# Mutating a minibinder against a STAS/SEC14 domain protein

The target was a STAS/SEC14 domain-containing protein from Thermodesulfobacteriota.

Target sequence: MGATVRQESSGILVVNISGGLLKEEMDGIQAAAMKRFGPQENARVLVVIESDFRGWVGDEAWNDMSFFIEHGDKIAKIAIVGDPKWETRMLMFAGAGFRRAPVKYFASGRLNEAYAWLG

Starting minibinder: MPYDVDAIVEASRRFFREKARENLEAGYIDEEEAEDFLRLLEEWLEALRDALSKMSPEEIYRLVDPKAAGPGALQ

Predicted complex (target, then binder):
Amino acid sequence: MGATVRQESSGILVVNISGGLLKEEMDGIQAAAMKRFGPQENARVLVVIESDFRGWVGDEAWNDMSFFIEHGDKIAKIAIVGDPKWETRMLMFAGAGFRRAPVKYFASGRLNEAYAWLG
Amino acid sequence: MPYDVDAIVEASRRFFREKARENLEAGYIDEEEAEDFLRLLEEWLEALRDALSKMSPEEIYRLVDPKAAGPGALQ
Repeated sequence: MGATVRQESSGILVVNISGGLLKEEMDGIQAAAMKRFGPQENARVLVVIESDFRGWVGDEAWNDMSFFIEHGDKIAKIAIVGDPKWETRMLMFAGAGFRRAPVKYFASGRLNEAYAWLG
Repeated sequence: MPYDVDAIVEASRRFFREKARENLEAGYIDEEEAEDFLRLLEEWLEALRDALSKMSPEEIYRLVDPKAAGPGALQ
């Protein structure tokens, strides 16, 4: 099981990824997140990359931009916490560098900084 | 006002190439991993170009950082 999502009492959506991440698992997380966007269409998202994460399974399916197109404007900020070795790919898949919502990567052990940045 | 799709894609390429270089220099990835990322990046940038080309100006305005659009800052 490579991905879970929950919403904290603060309103932050927390996504944990682990093991080998399947595209359908990410699709399921995105669908579940959709149900939590409610009337607050300015979601703050925290992605936590677990220590056993091994990467993305498959390759061609991950070029799917449909979630960004349809729902990307409902996200206010994305913080990502994980091993620095995953930073460039995570930032790429999150749309850092071009999307309006800020995306910031924090090394493992800096979770409190990520929460502070999300506000 | 139409965004310059090519400018957005090129700004994204520069951003991710710099991130890969920084992580390589820091030792977080090796040269093979950096090269693999750069190949993946080019495929992903083509998917991005295709997606942006299908978006209306209003969608781009809502979804894309104006600073990444480049032409507003350069023109």

All structures and binding outcomes here are computational predictions, and none has been measured.

## 1. D36E

Binder D36, in helix 2, only grazed target R89. Changing it to glutamate was predicted to be neutral. The longer side chain formed a salt bridge with R89, but this brought no clear advantage, and the starting sequence remained the working design.

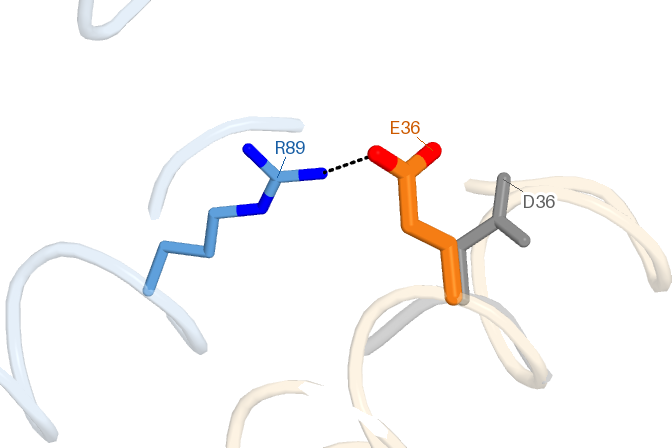
D36E beside target R89, with the old side chain gray, the new one orange and the target residue blue. In every panel, a dashed line is a polar contact in that particular model; some don't hold up in repeat predictions, and the text doesn't count them.

## 2. F16P

Proline replaced F16, which lay in binder helix 1 against target L91, M92 and A96. The variant came out level in the prediction and was not kept. P16 merely brushed target T88, while binder F15 gained contact with target L91, perhaps compensating for the lost ring.

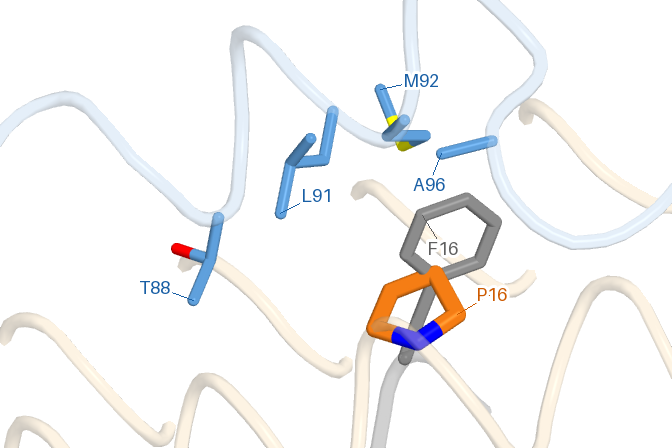
F16P with target T88, L91, M92 and A96.

## 3. Y28H/L40Q

Binder Y28, in a loop, rested on target P84, and L40, in helix 2, lay against target R89 and M92. Mutating both was predicted to be beneficial, and this became the working design.

H28 stayed on P84. Q40 kept both of leucine's partners and added a hydrogen bond to R89, which also gained a salt bridge from binder D36. A more polar setting may suit that arginine, though neither mutation was tested alone.

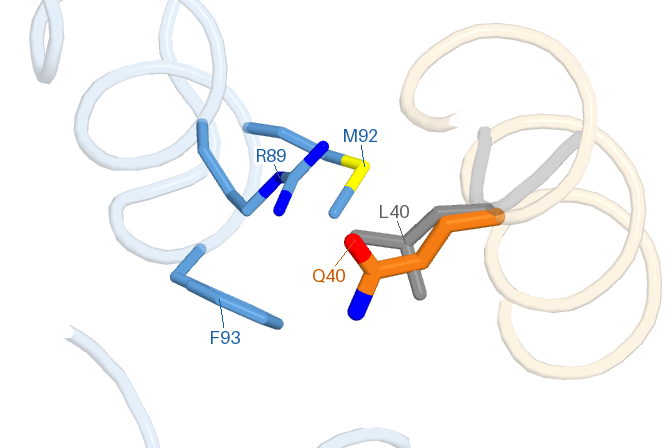
L40Q with target R89, M92 and F93.

## 4. N23F/E33D/L41I/L48F

In binder helix 1, N23 hydrogen-bonded to target E87 and T88. In helix 2, E33 skimmed target K85 and R89, L41 touched target M92, and L48 touched target F98. The predicted effect of the four mutations was strongly negative, and they were dropped.

F23 lay against E87 and T88 without hydrogen bonds, D33 grazed R89, I41 kept M92, and F48 reached target M65 as well as F98. Binder D36 lost its salt bridge. Lost polar contacts or extra bulk at position 48 could be responsible.

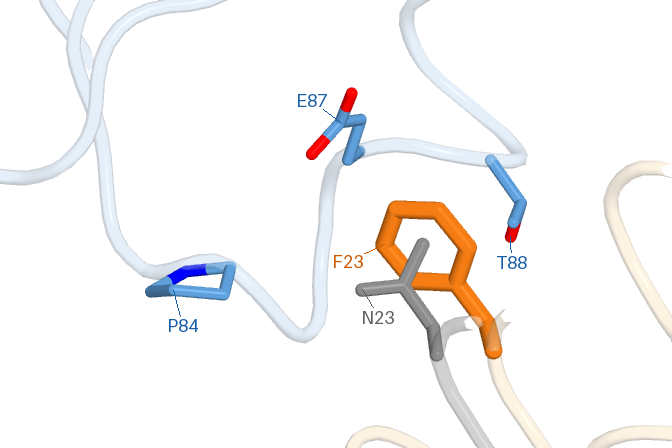
N23F with target P84, E87 and T88.

## 5. N23I/L63F

This variant changed N23, the partner of target E87 and T88, along with L63 in helix 3, which nestled among target F68, I69, G72 and D73. It came out behind in the prediction and was discarded.

I23 made only glancing contacts. F63 kept the backbone hydrogen bond to target R100 and still touched F68 and G72, but traded I69 and D73 for target F98. A flat ring may fit this patch less well than branched leucine.

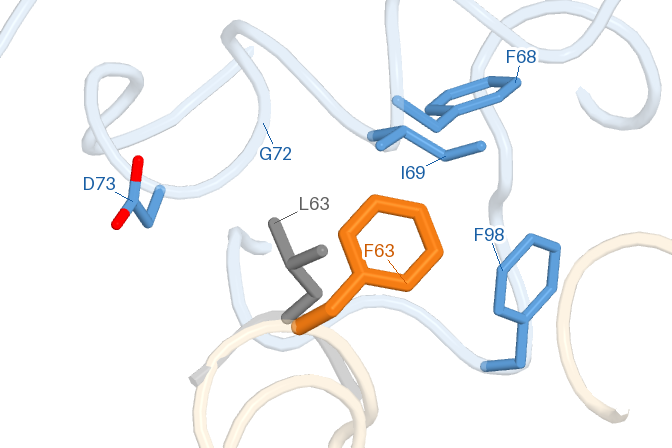
L63F with target F68, I69, G72, D73 and F98.

## 6. N23V/L48N/R62F/L63R

Binder R62, in helix 3, formed a salt bridge with target D73. It was mutated together with N23 (bonded to target E87 and T88), L48 (on target F98) and L63 (on the patch around target F68). The combination was predicted to be strongly deleterious and was rejected.

The binder shifted on the target. V23 made only faint contacts, F62 had no stable partner, and N48 hydrogen-bonded to the target backbone at N63 and M65. R63 moved to target G97, R99 and R100, while binder F15 lost target A96 and G97. Making two interface leucines polar plausibly undermined the original fit.

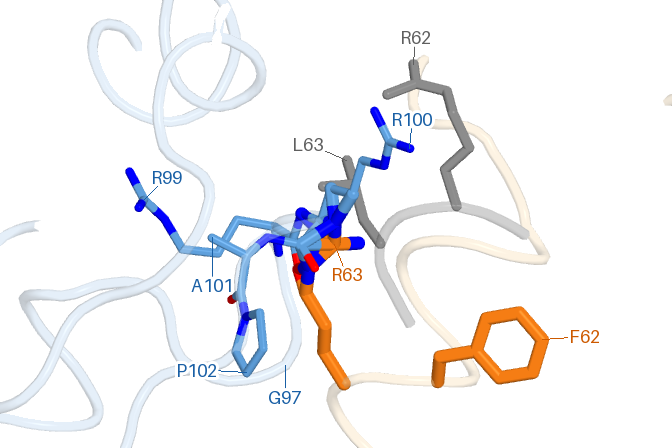
L63R and R62F near target G97, R99 and R100, with the old binder overlaid on the new pose.

## 7. F16N

Asparagine replaced the binder ring that contacted target L91, M92 and A96. The predicted effect was positive, and the mutation joined the working design.

N16 retained only M92, but binder I8 and S12 now met target F98, and binder F15 reached L91. A smaller residue may have let helix 1 settle against the target. Proline had also brought F15 to L91, but without the new F98 contacts.

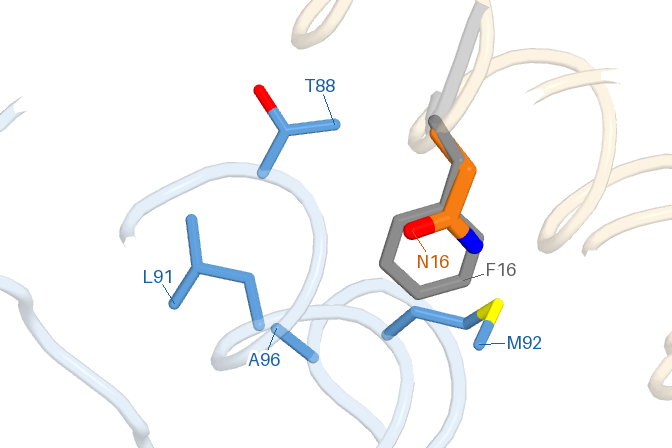
F16N with target T88, L91, M92 and A96.

## 8. Y3D

Y3, in the binder's N-terminal loop, had no lasting contact with the target. Aspartate there was predicted to be neutral and was not adopted. It found no partner either, which probably explains the result.

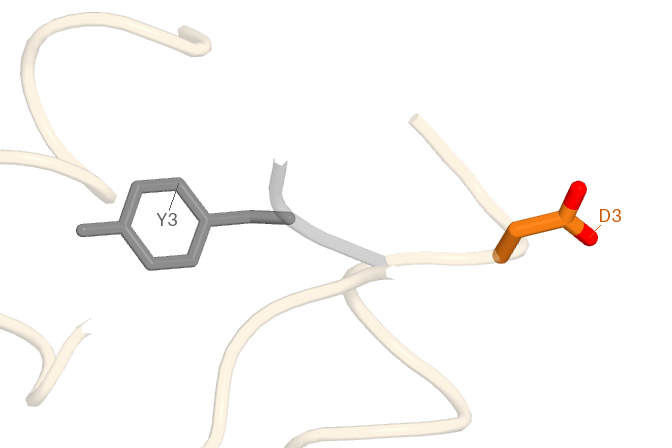
Y3D, with the old binder overlaid on the new pose and no target residue close enough to draw.

## 9. N23G

Glycine removed the binder side chain that hydrogen-bonded to target E87 and T88. The prediction was essentially unchanged, and N23 stayed. G23 made no stable contact, and binder K19 lost its salt bridge to E87, suggesting that these polar links contributed little overall.

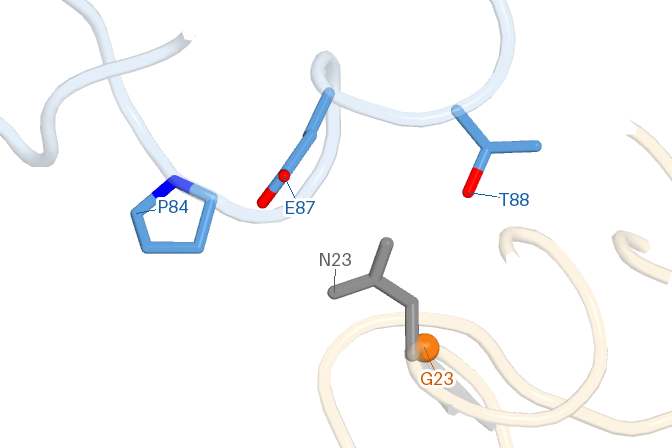
N23G with target P84, E87 and T88.

## 10. Q40F/L63Y

Aromatic residues replaced binder Q40, which engaged target R89 and M92, and L63, on the patch around target F68. The pair was predicted to be deleterious and was set aside.

F40 touched target D59, M92 and F93 but gave up the hydrogen bond to R89. Y63 lost target I69 and D73, as F63 had, and reached target F98 and R99. The repeated pattern points to a poor fit for rings at position 63, although Q40F may share the blame.

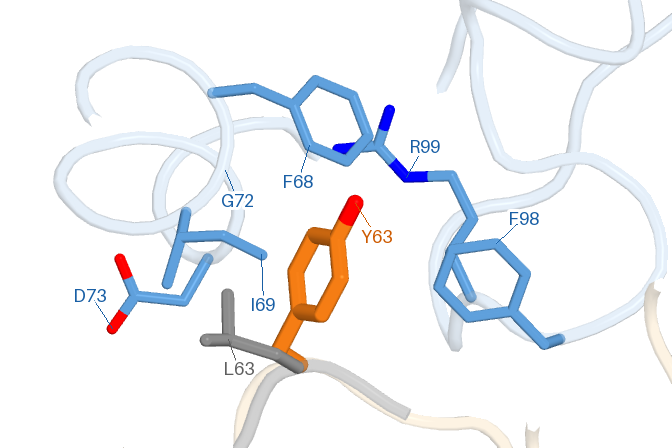
L63Y with target F68, I69, G72, D73, F98 and R99.

## 11. N23L

Leucine, similar in size but nonpolar, replaced the asparagine bonded to target E87 and T88. The predicted effect was neutral, leaving the working design unchanged. L23 rested on both residues without hydrogen bonds, again suggesting that those bonds were dispensable.

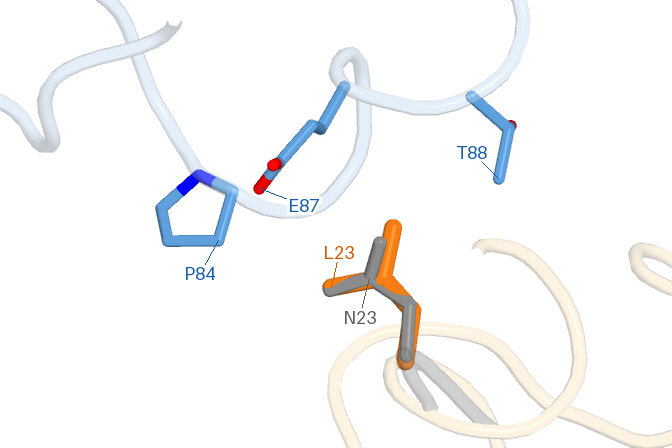
N23L with target P84, E87 and T88.

## 12. E33H

Binder E33, in light contact with target R89, became histidine. The variant came out even in the prediction and was not kept. H33 had no consistent partner, and there was probably little to lose at this peripheral position.

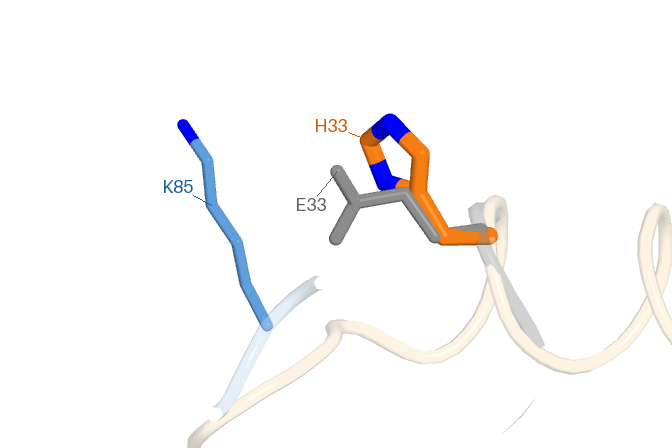
E33H near target K85.

## 13. M1G/S12A/N16D/E59Q

Binder M1 had no stable target contact, S12 touched target F98, N16 touched target M92, and E59, in helix 3, grazed target I69. With all four mutated, the variant came out ahead in the prediction and became the working design.

The new residues had the same partners as the old. Elsewhere, binder A51 gained I69 and binder V64 lost F98. Alanine at position 12 may favor the helix and suit the nonpolar F98, but the contacts do not clearly explain the gain.

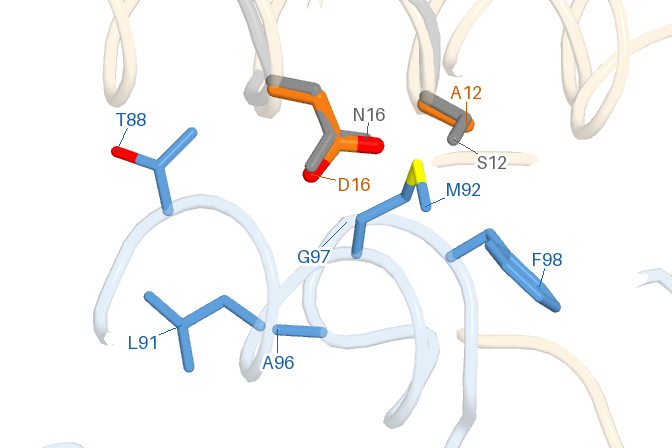
N16D and S12A with target T88, L91, M92, A96, G97 and F98.

## 14. D16N/Y61F

Binder D16, against target M92, reverted to asparagine, while Y61 in helix 3, whose backbone bonded to target R100, lost its hydroxyl. The pair was predicted to be neutral and was not retained. Both contacts survived, despite some rearrangement elsewhere, so the charge at position 16 seems unlikely to explain the previous gain.

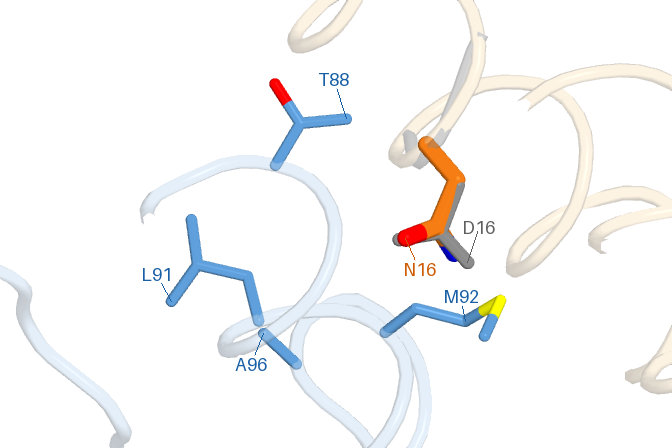
D16N with target T88, L91, M92 and A96.

## 15. N23Q/Y61H

These mutations lengthened binder N23, bonded to target E87 and T88, and changed the ring of Y61, beside target R100. The prediction hardly moved, and neither was kept. Q23 simply lay against E87, while H61 added a hydrogen bond to R100 alongside the backbone one. These changes may have been minor or offset each other.

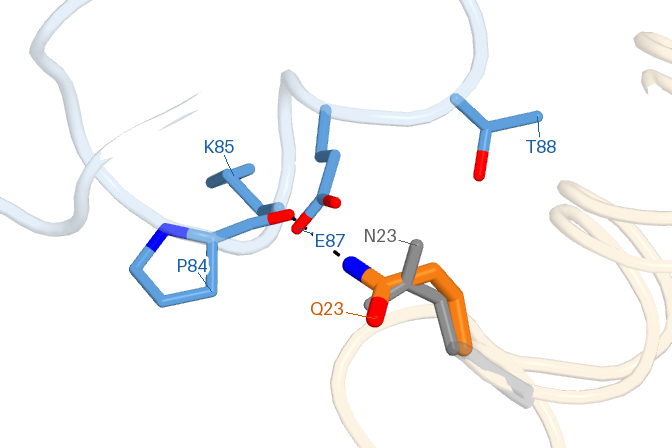
N23Q with target P84, K85, E87 and T88.

## 16. A20K/H28F/M55S/R62M

Binder A20 and M55 lightly touched target T88 and I69, respectively. H28 sat on target P84, and R62 paired with target D73. The combined predicted effect was neutral, so the working design stood.

K20 pressed against T88, F28 and S55 kept their predecessors' partners, and M62 touched D73 without a salt bridge. New bonds from binder D36 to target R89 and from binder W44 to the backbone of target M92 may have compensated.

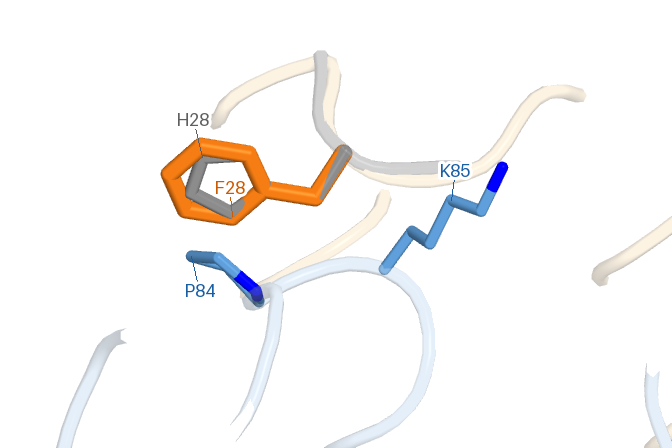
H28F with target P84 and K85.

## 17. E43D

E43, in binder helix 2, only brushed target N63. Shortening it to aspartate made no real difference to the prediction, and E43 stayed. D43 had the same charge and the same faint contact, which likely explains the tie.

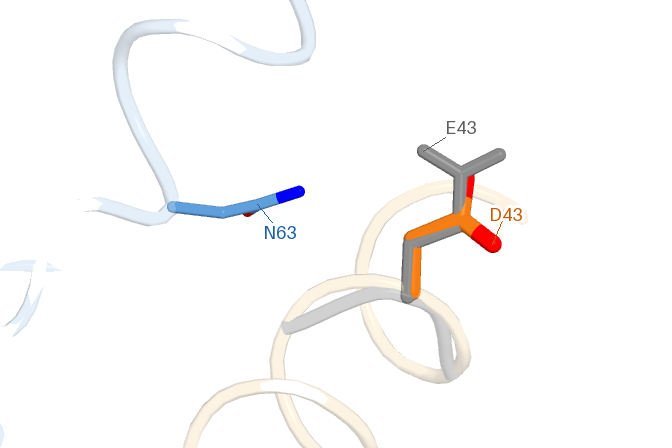
E43D near target N63.

## 18. Q40L/Q59E/Y61H/A68V

Binder Q40 hydrogen-bonded to target R89, Q59 grazed target I69, Y61 bonded through its backbone to target R100, and loop residue A68 touched target F98. The variant finished level in the prediction and was not adopted.

L40 lay against target R89 and M92 without the hydrogen bond, E59 had no stable contact, and H61 and V68 kept the existing ones. The Q40 hydrogen bond therefore appears nonessential, at least in this combination.

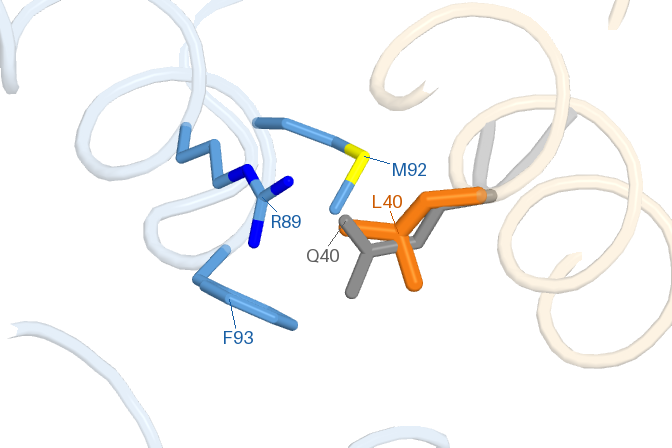
Q40L with target R89, M92 and F93.

## 19. A20P

Proline replaced A20 in binder helix 1, just within reach of target T88. It was predicted to be deleterious and was rejected.

P20 sat against T88, but binder K19 lost its backbone hydrogen bond with that residue, and binder N23 lost its bond to target E87. Proline probably distorted the helix here, although it had been tolerated at position 16.

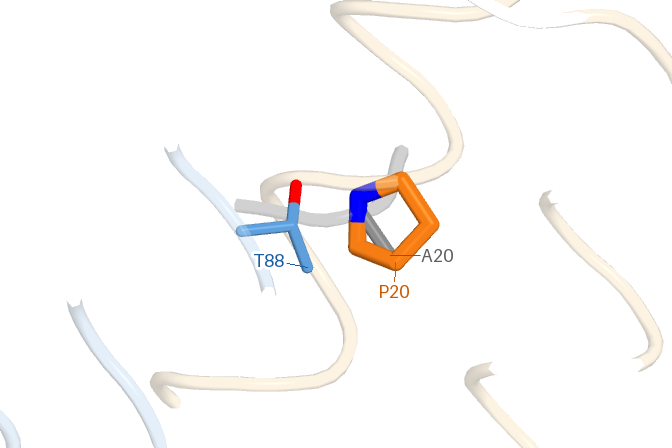
A20P beside target T88.

## The final design

Variant 13 was the best overall and came out far ahead of the start in the prediction. It carried M1G/S12A/F16D/Y28H/L40Q/E59Q, and its interface was modelled with confidence.

Final sequence: GPYDVDAIVEAARRFDREKARENLEAGHIDEEEAEDFLRQLEEWLEALRDALSKMSPEQIYRLVDPKAAGPGALQ

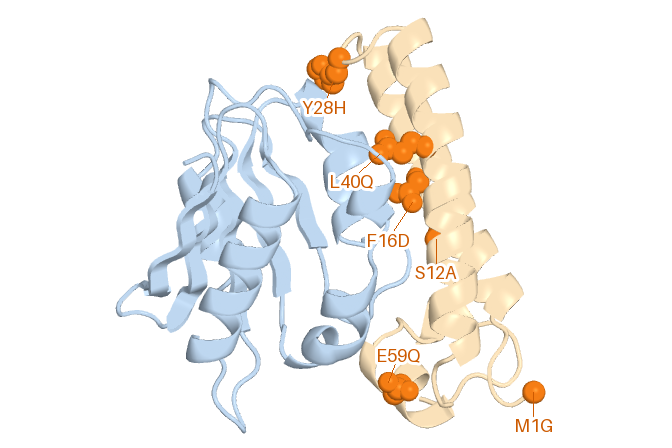
The final complex, with the target pale blue, the binder pale orange and side chains that differ from the start as orange spheres.

## What this target wants from a binder

The predictions favor a nonpolar face covering target M65, L91, M92, F93 and F98. Binder I8, A12, F15, F37, L41, W44, L48 and A51 supplied it, though several were never mutated. Beside these, position 16 did best with a small polar residue, asparagine or aspartate.

They also favor leucine at binder position 63, against target F68, I69, G72 and D73. Nearby, backbone hydrogen bonds joined binder Y61 and L63 to target R100, and binder D65 to target F98.

The polar rim looks more forgiving. Binder H28 and Q40 helped as a pair near target P84 and R89, yet each was replaced in a neutral variant. Binder position 23 accepted glycine or leucine, and an added salt bridge at position 36 brought no predicted gain alone.

The predictions argue against proline at binder position 20, and against aromatic or polar replacements for L48 and L63. Every variant that altered either leucine fell behind, although each also carried other mutations.